Nanobody replacements against a DUF6876 domain-containing protein

A tryptophan marks one end of the site, on a helix that also presents an aspartate, a valine and tyrosines, with a strand and a loop alongside. This surface belongs to the target, a DUF6876 domain-containing protein, and the binder is a 119-residue nanobody. Every structure here is computed, and every statement about binding is inferred from those structures without any measurement.

Target sequence: MQENIKQELEENLPNFHGTENYYRHSIGNFIYTDGVKYLAEKAQCYWLLDVVGSYQYLEEVKKVPFQLWELITEKDQTAVVTMKEDSDMPDIIKQKLPYTDFPLEKIRLYLVDNVLMLTSEY

Starting nanobody: QVQLVESGGGLVQAGGSLRLSCAASGSISSSNFVGWYRQAPGKQRELVAAIISDGRTSYADSVKGRFTISRDNAKNTVYLQMNSLKPGDTAVYYCNLIEFGSPSSKGYWGQGTQVTVSS

Folding the sequences together gives this model.
Amino acid sequence: MQENIKQELEENLPNFHGTENYYRHSIGNFIYTDGVKYLAEKAQCYWLLDVVGSYQYLEEVKKVPFQLWELITEKDQTAVVTMKEDSDMPDIIKQKLPYTDFPLEKIRLYLVDNVLMLTSEY
Amino acid sequence: QVQLVESGGGLVQAGGSLRLSCAASGSISSSNFVGWYRQAPGKQRELVAAIISDGRTSYADSVKGRFTISRDNAKNTVYLQMNSLKPGDTAVYYCNLIEFGSPSSKGYWGQGTQVTVSS
Repeated sequence: MQENIKQELEENLPNFHGTENYYRHSIGNFIYTDGVKYLAEKAQCYWLLDVVGSYQYLEEVKKVPFQLWELITEKDQTAVVTMKEDSDMPDIIKQKLPYTDFPLEKIRLYLVDNVLMLTSEY
Repeated sequence: QVQLVESGGGLVQAGGSLRLSCAASGSISSSNFVGWYRQAPGKQRELVAAIISDGRTSYADSVKGRFTISRDNAKNTVYLQMNSLKPGDTAVYYCNLIEFGSPSSKGYWGQGTQVTVSS
């Protein structure tokens, strides 16, 4: 069952290149794209948007104009969410999660000008 | 399922202090986000203070330096210490606890407590 969801995500996520609509997320007061909405619904990961949003209340996060957010899952169903300014920069945020059933091993999102998007939508 | 009950609201003169409490019916040690919101008549609800999952705190500019959020996991209670109160702080105050996790976050709200600051 989770394998079917994983395959569907892998097939469809790269197809998001822009967005027709914007959606508002209350925690952190940011907006997100059609691609992020698809991900959140299909992978049941609105909690990840909550994590991203909760950190926007910190000055050291909010002041970063391009935020690279990453979720990395482990075989023991633990995970880590990180944020950095660029792929080759040190983590500004590193939060461990004790459990997730997120279906992919890794997902990367960008928060740019208060818009959360898939990397394919950037 | 966690139920939240706020208390400590009331009528206070400007310059005074109040301490709001939010008592939880279960453990709050797993909460990743703890917030106090307020809503005045005719205005949108706004976040006043928060404790982020890494223990750092955040405050709205309008209350910074006057309000302090804290949590006591042993008592399953969240507090908002409000000092130097102004009439503009008049609102219903709500506590919010969120536990982040798959498939969805578990969020809990109290019913609110009224704070009224007279001039």

Numbering runs sequentially along each chain and follows no antibody scheme. At the start, the nanobody's Phe33 in CDR1 and Leu47 in the framework lie against target Tyr57. CDR2 covers target Tyr55 through Glu60 and reaches Gln95 on the strand, while CDR3 lies across target Trp47, Asp50 and Val51. All replacements are in the nanobody, and each round is made on, and compared with, the best design so far.

Round 1. S53N changes a CDR2 serine that hydrogen-bonds to target Tyr55 and Gln95. In the S53N variant, predicted recognition of the target is poorer. Asn53 makes neither bond and only grazes Gln95. Asparagine is also polar, but its longer side chain probably puts the bonding atoms out of register. The serine stays.

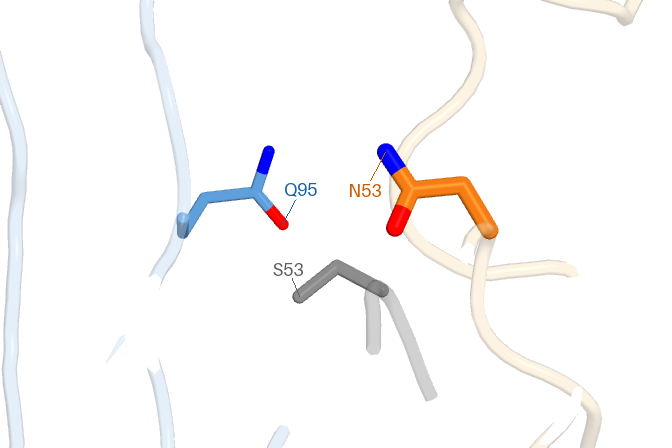
S53N near target Gln95, with the old binder laid onto the new pose; in the close-ups the old side chain is gray, the new one orange and target residues blue. In every panel, a dashed line is a polar contact in that particular model; the text follows the consensus of the predictions, so the two can differ.

Round 2. I52A+F100K changes CDR2 Ile52, which rests against target Tyr55 and Leu58, and CDR3 Phe100, which covers target Asp50, Val51 and Ser54. The pair is expected to weaken binding greatly. The variant has no reliable placement on the target, so its contacts cannot be read. Alanine offers less surface and lysine puts a charge where a ring meets a valine, so either could be responsible. Both are dropped.

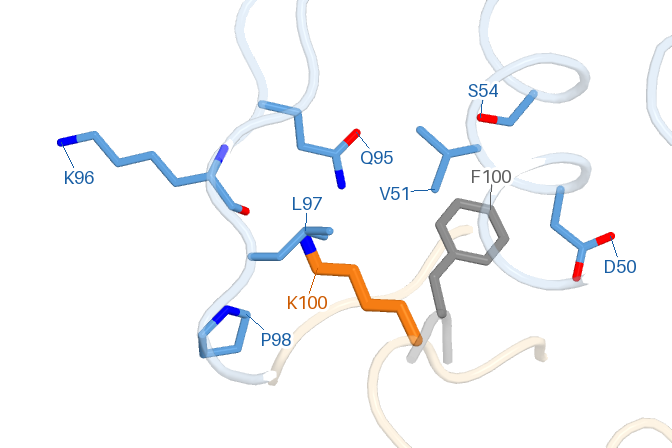
F100K, with the variant laid onto the earlier design's pose, among target Asp50, Val51, Ser54 and Gln95 to Pro98.

Round 3. S58T alters a CDR2 serine that lies against target Tyr57 and hydrogen-bonds to its backbone. The modelled interaction between the target and the S58T variant benefits. Thr58 keeps both contacts, and its added methyl branch may hold the hydroxyl more steadily. CDR3 shifts as well: binder Ile98 meets target Ile27 and Asp50, and the backbone of binder Gly101 bonds to target Thr100, while binder Ser102 and Ser105 each give up a hydrogen bond. The gain may therefore be partly indirect. S58T is carried forward.

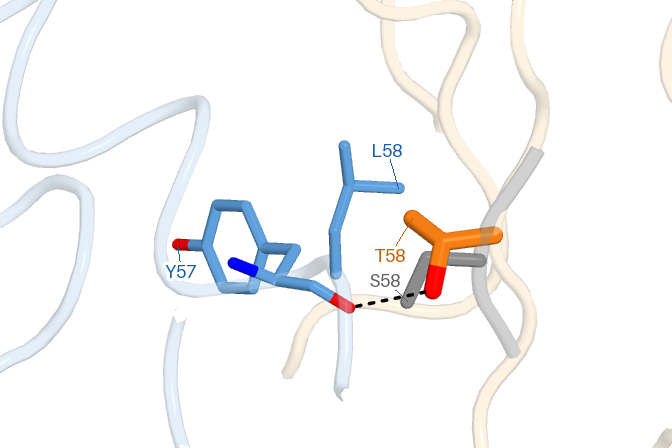
S58T beside target Tyr57 and Leu58.

Round 4. R56K+G101Y replaces CDR2 Arg56, which leans on target Leu58 and forms a salt bridge with Glu60, and CDR3 Gly101, whose backbone bonds to target Thr100. The predicted call is that this sharply reduces binding. Lys56 preserves the arginine's contacts, but Tyr101 loses the backbone bond and only brushes target Trp47. Glycine can adopt backbone angles that other residues resist, which makes position 101 the likelier cause, although the pairing leaves this unproven. Neither is kept.

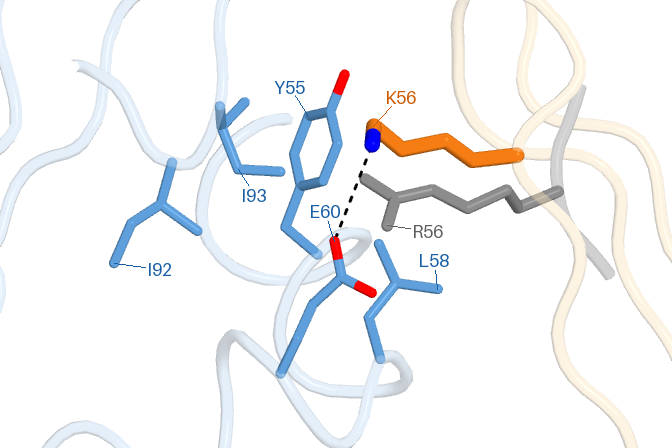
R56K with target Tyr55, Leu58, Glu60, Ile92 and Ile93.

Round 5. D54T+G101R changes CDR2 Asp54, in slight contact with target Tyr55, and again the glycine bonded to target Thr100. In this variant, computed recognition of the target is poorer. Binder Thr54 skims target Tyr55 and Lys94. Arg101, like the tyrosine before it, loses the backbone bond and hardly reaches target Trp47, and binder Ile98 comes away from target Ile27 and Asp50. The repeat suggests that a large side chain disturbs this part of CDR3, though D54T may contribute. The S58T design stands.

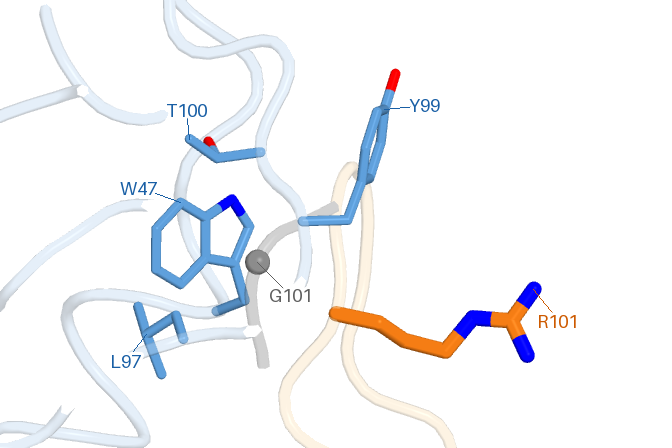
G101R with target Trp47, Leu97, Tyr99 and Thr100.

Round 6. I52T+Y59G replaces the isoleucine against target Tyr55 and Leu58, along with CDR2 Tyr59, which has no lasting contact with the target. The pair is expected to improve binding. Thr52 keeps the isoleucine's partners, and Gly59 also stays clear of the target. Around them, the backbone of binder Asp54 bonds to target Tyr55, binder Arg56 bonds to the backbone of target Ile92, and binder Thr58 reaches target Leu58. A smaller branched residue, a more flexible backbone or both may let CDR2 settle closer. Both replacements join S58T.

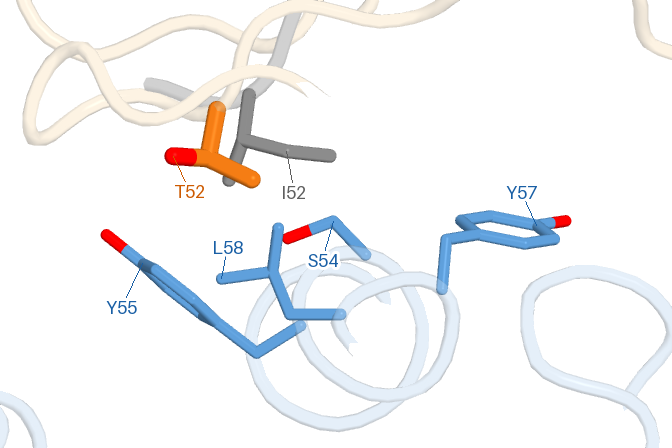
I52T with target Ser54, Tyr55, Tyr57 and Leu58.

Round 7. D54S changes the CDR2 aspartate that now lies against target Tyr55 and bonds to it through its own backbone. The predicted interaction between the target and the D54S variant suffers badly. The serine retains only a glancing contact with Tyr55, and binder Thr52 and Thr58 both leave target Leu58. Serine has the same backbone atoms, so the aspartate side chain probably helps shape the turn that presents them. Asp54 is retained.

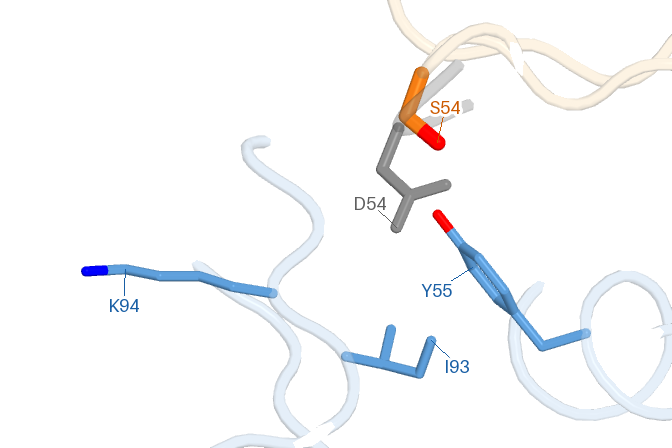
D54S with target Tyr55, Ile93 and Lys94.

Round 8. S31I+S53L replaces serines that both hydrogen-bond to target Gln95: Ser31 in CDR1, which also touches target Leu97, and Ser53 in CDR2. The predicted call is a large reduction in binding. Ile31 finds no stable partner, while Leu53 fits against target Val51, Tyr55 and Gln95. Neither can hydrogen-bond through its side chain, and the added nonpolar contact apparently fails to compensate for leaving the glutamine's amide without these partners. Both serines remain.

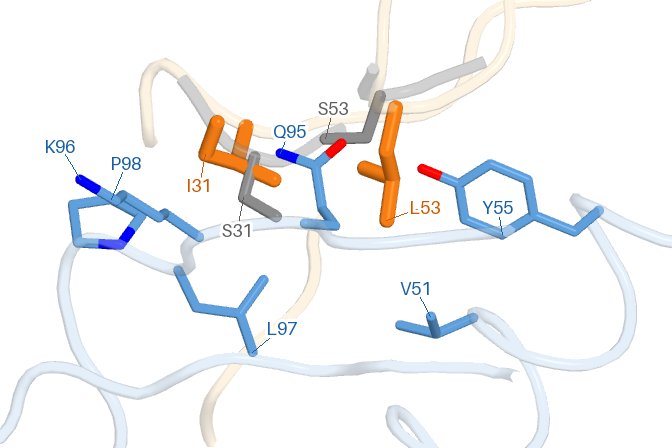
S53L and S31I with target Val51, Tyr55 and Gln95 to Pro98.

Round 9. T52I+F100Y restores isoleucine where Thr52 meets target Tyr55 and Leu58, and adds a hydroxyl to Phe100, which sits over target Asp50 and Val51. In this variant, modelled recognition of the target is much poorer. Ile52 keeps the same partners, and Tyr100 adds contact with target Gln95 and a hydrogen bond to target Ser54. However, binder Ser31 loses its bond to Gln95 and binder Asp54 its bond to Tyr55. The hydroxyl may crowd the glutamine, or isoleucine may undo the closer fit of CDR2. The pair is set aside.

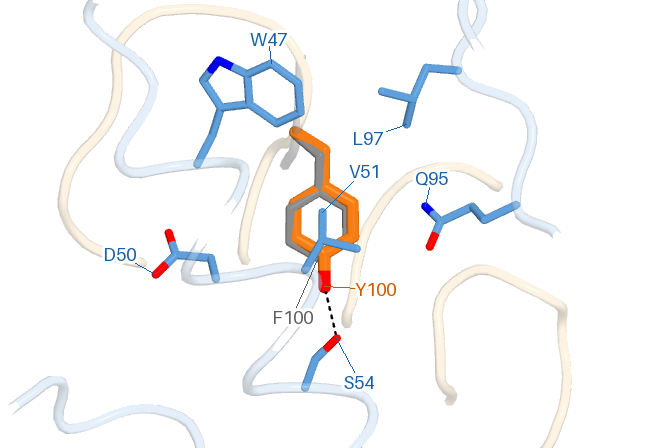
F100Y with target Trp47, Asp50, Val51, Ser54, Gln95 and Leu97.

Round 10. S31G removes the CDR1 side chain that bonds to target Gln95 and touches Leu97. It is expected to weaken binding greatly. Gly31 is left with only faint contact to Gln95, and no other contact changes. Since this replacement stands alone and isoleucine also loses the bond, the serine hydroxyl is probably what matters, though glycine may loosen the loop too. Ser31 stays.

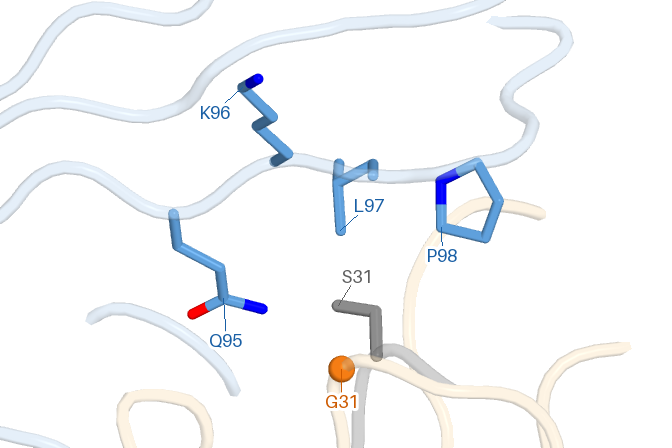
S31G with target Gln95, Lys96, Leu97 and Pro98.

Round 11. R56Y+F100H changes Arg56, which engages target Leu58, Glu60 and the Ile92 backbone, and Phe100, over target Asp50 and Val51. The computed interaction suffers severely, and no dependable arrangement of the complex emerges. Tyrosine cannot form the salt bridge and histidine is a more polar cover for a valine, but their shares of the loss are unknown. Neither goes forward.

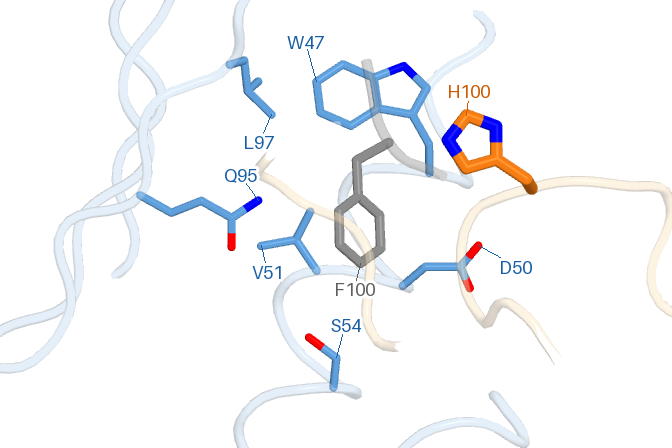
F100H, with the variant laid onto the earlier design's pose, among target Trp47, Asp50, Val51, Ser54, Gln95 and Leu97.

Round 12. S30V+F33L changes two CDR1 residues: Ser30, which grazes target Pro98, and Phe33, which lies against target Ser54 and Tyr57. The predicted call is that binding falls steeply. The variant's position on the target is again uncertain. Loss of a flat ring beside Tyr57 is a plausible cause, since Ser30 offers so little contact, but an effect of valine on the loop cannot be excluded. Both are discarded.

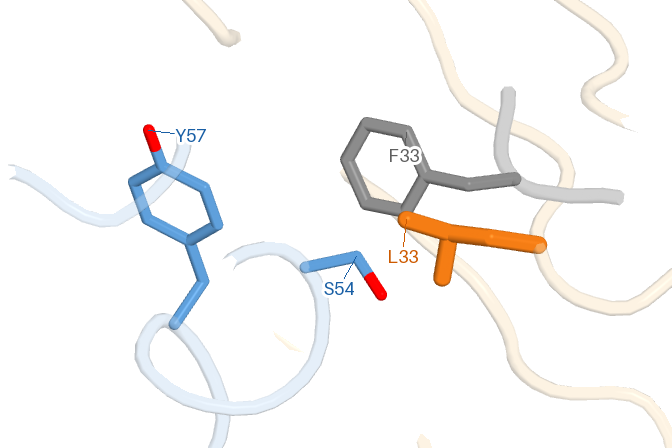
F33L beside target Ser54 and Tyr57.

Round 13. S102P+G107Q changes CDR3 Ser102, by now resting against target Tyr99, and CDR3 Gly107, which makes no persistent target contact. In this variant, predicted recognition of the target is better. Pro102 nestles among target Trp47, Tyr99, Thr100 and Asp101, while neighboring binder Pro103 eases away from target Gln44. Gln107 stays off the interface. Proline rings sit well against aromatic side chains and stiffen loops, so S102P is the likelier source, although it is not tested alone. Both enter the best design so far.

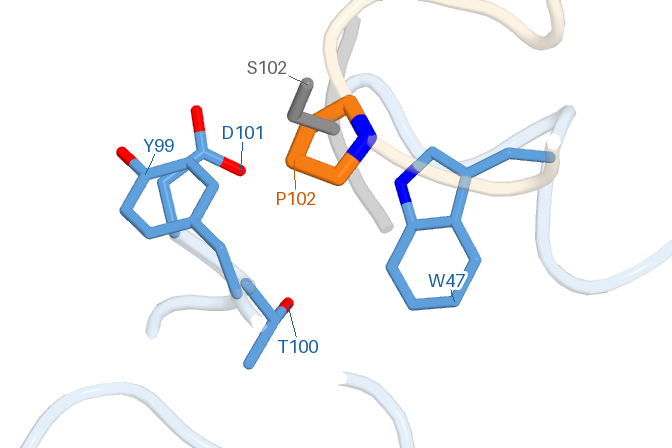
S102P with target Trp47, Tyr99, Thr100 and Asp101.

Round 14. P103A replaces a CDR3 proline that only skims target Gln44 and Trp47. It is expected to weaken binding greatly. Ala103 is just as lightly engaged, but binder Pro102 trades its side-chain contact with target Trp47 for a backbone hydrogen bond, and binder Ser31 loses its bond to target Gln95. Pro103 probably serves by holding the loop in shape, which its own sparse contacts would not reveal. It is kept.

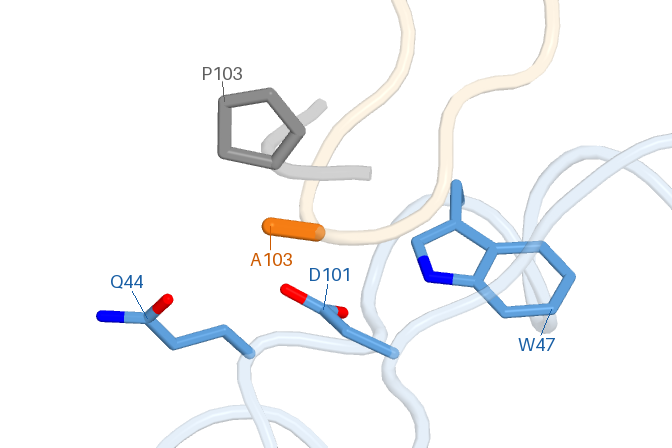
P103A with target Gln44, Trp47 and Asp101.

Round 15. R56K+F100I changes the arginine that meets target Leu58, Glu60 and the Ile92 backbone, and the phenylalanine spanning target Asp50, Val51 and Ser54. The modelled interaction suffers heavily. Lys56 reproduces the arginine's contacts, whereas Ile100 reaches only Val51, and binder Ser31 loses its bond to target Gln95. This points to the missing ring, though lysine is never tried separately and cannot be cleared. Neither is adopted.

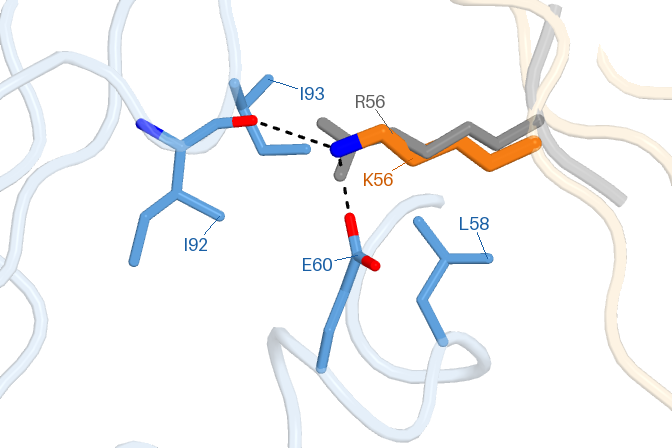
R56K with target Leu58, Glu60, Ile92 and Ile93.

The best design overall comes from round 13 and carries I52T, S58T, Y59G, S102P and G107Q. Its interface is modelled with confidence, and it is predicted to bind far better than the starting nanobody.

Final nanobody: QVQLVESGGGLVQAGGSLRLSCAASGSISSSNFVGWYRQAPGKQRELVAAITSDGRTTGADSVKGRFTISRDNAKNTVYLQMNSLKPGDTAVYYCNLIEFGPPSSKQYWGQGTQVTVSS

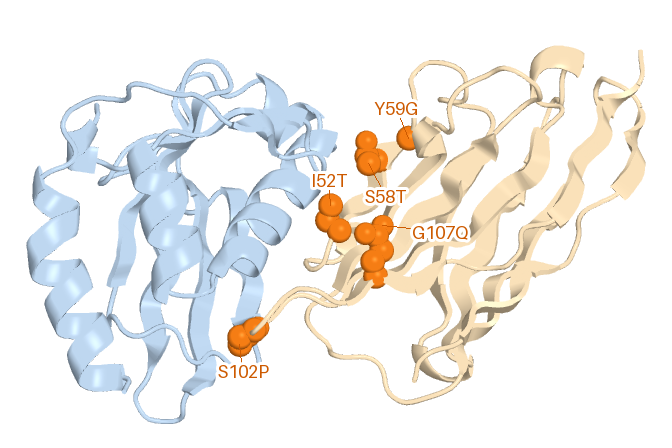
The whole final complex, with the target pale blue, the binder pale orange and the side chains that differ from the start as orange spheres.

The predictions favor a binder that covers the target's helical face while supplying small hydrogen-bonding side chains to target Gln95. Serines at binder positions 31 and 53 fill the latter role, and even glycine at 31 or asparagine at 53 is disfavored. On the helix, the favored design puts Phe33 against target Tyr57 and Phe100 over target Asp50, Val51 and Ser54. Every variant that replaces either ring fares much worse, though always with a second replacement present.

In CDR2, the predictions favor compact threonines at 52 and 58 along target Tyr55, Tyr57 and Leu58, with Gly59 beside them, aspartate at 54, and arginine at 56 facing target Glu60. In CDR3 they favor proline at 102 against target Trp47 and Tyr99, supported by Gly101 and Pro103. They argue against bulk at 101, against trading the Gln95 hydrogen bonds for nonpolar contact, and against assuming that a residue with little target contact is free to change.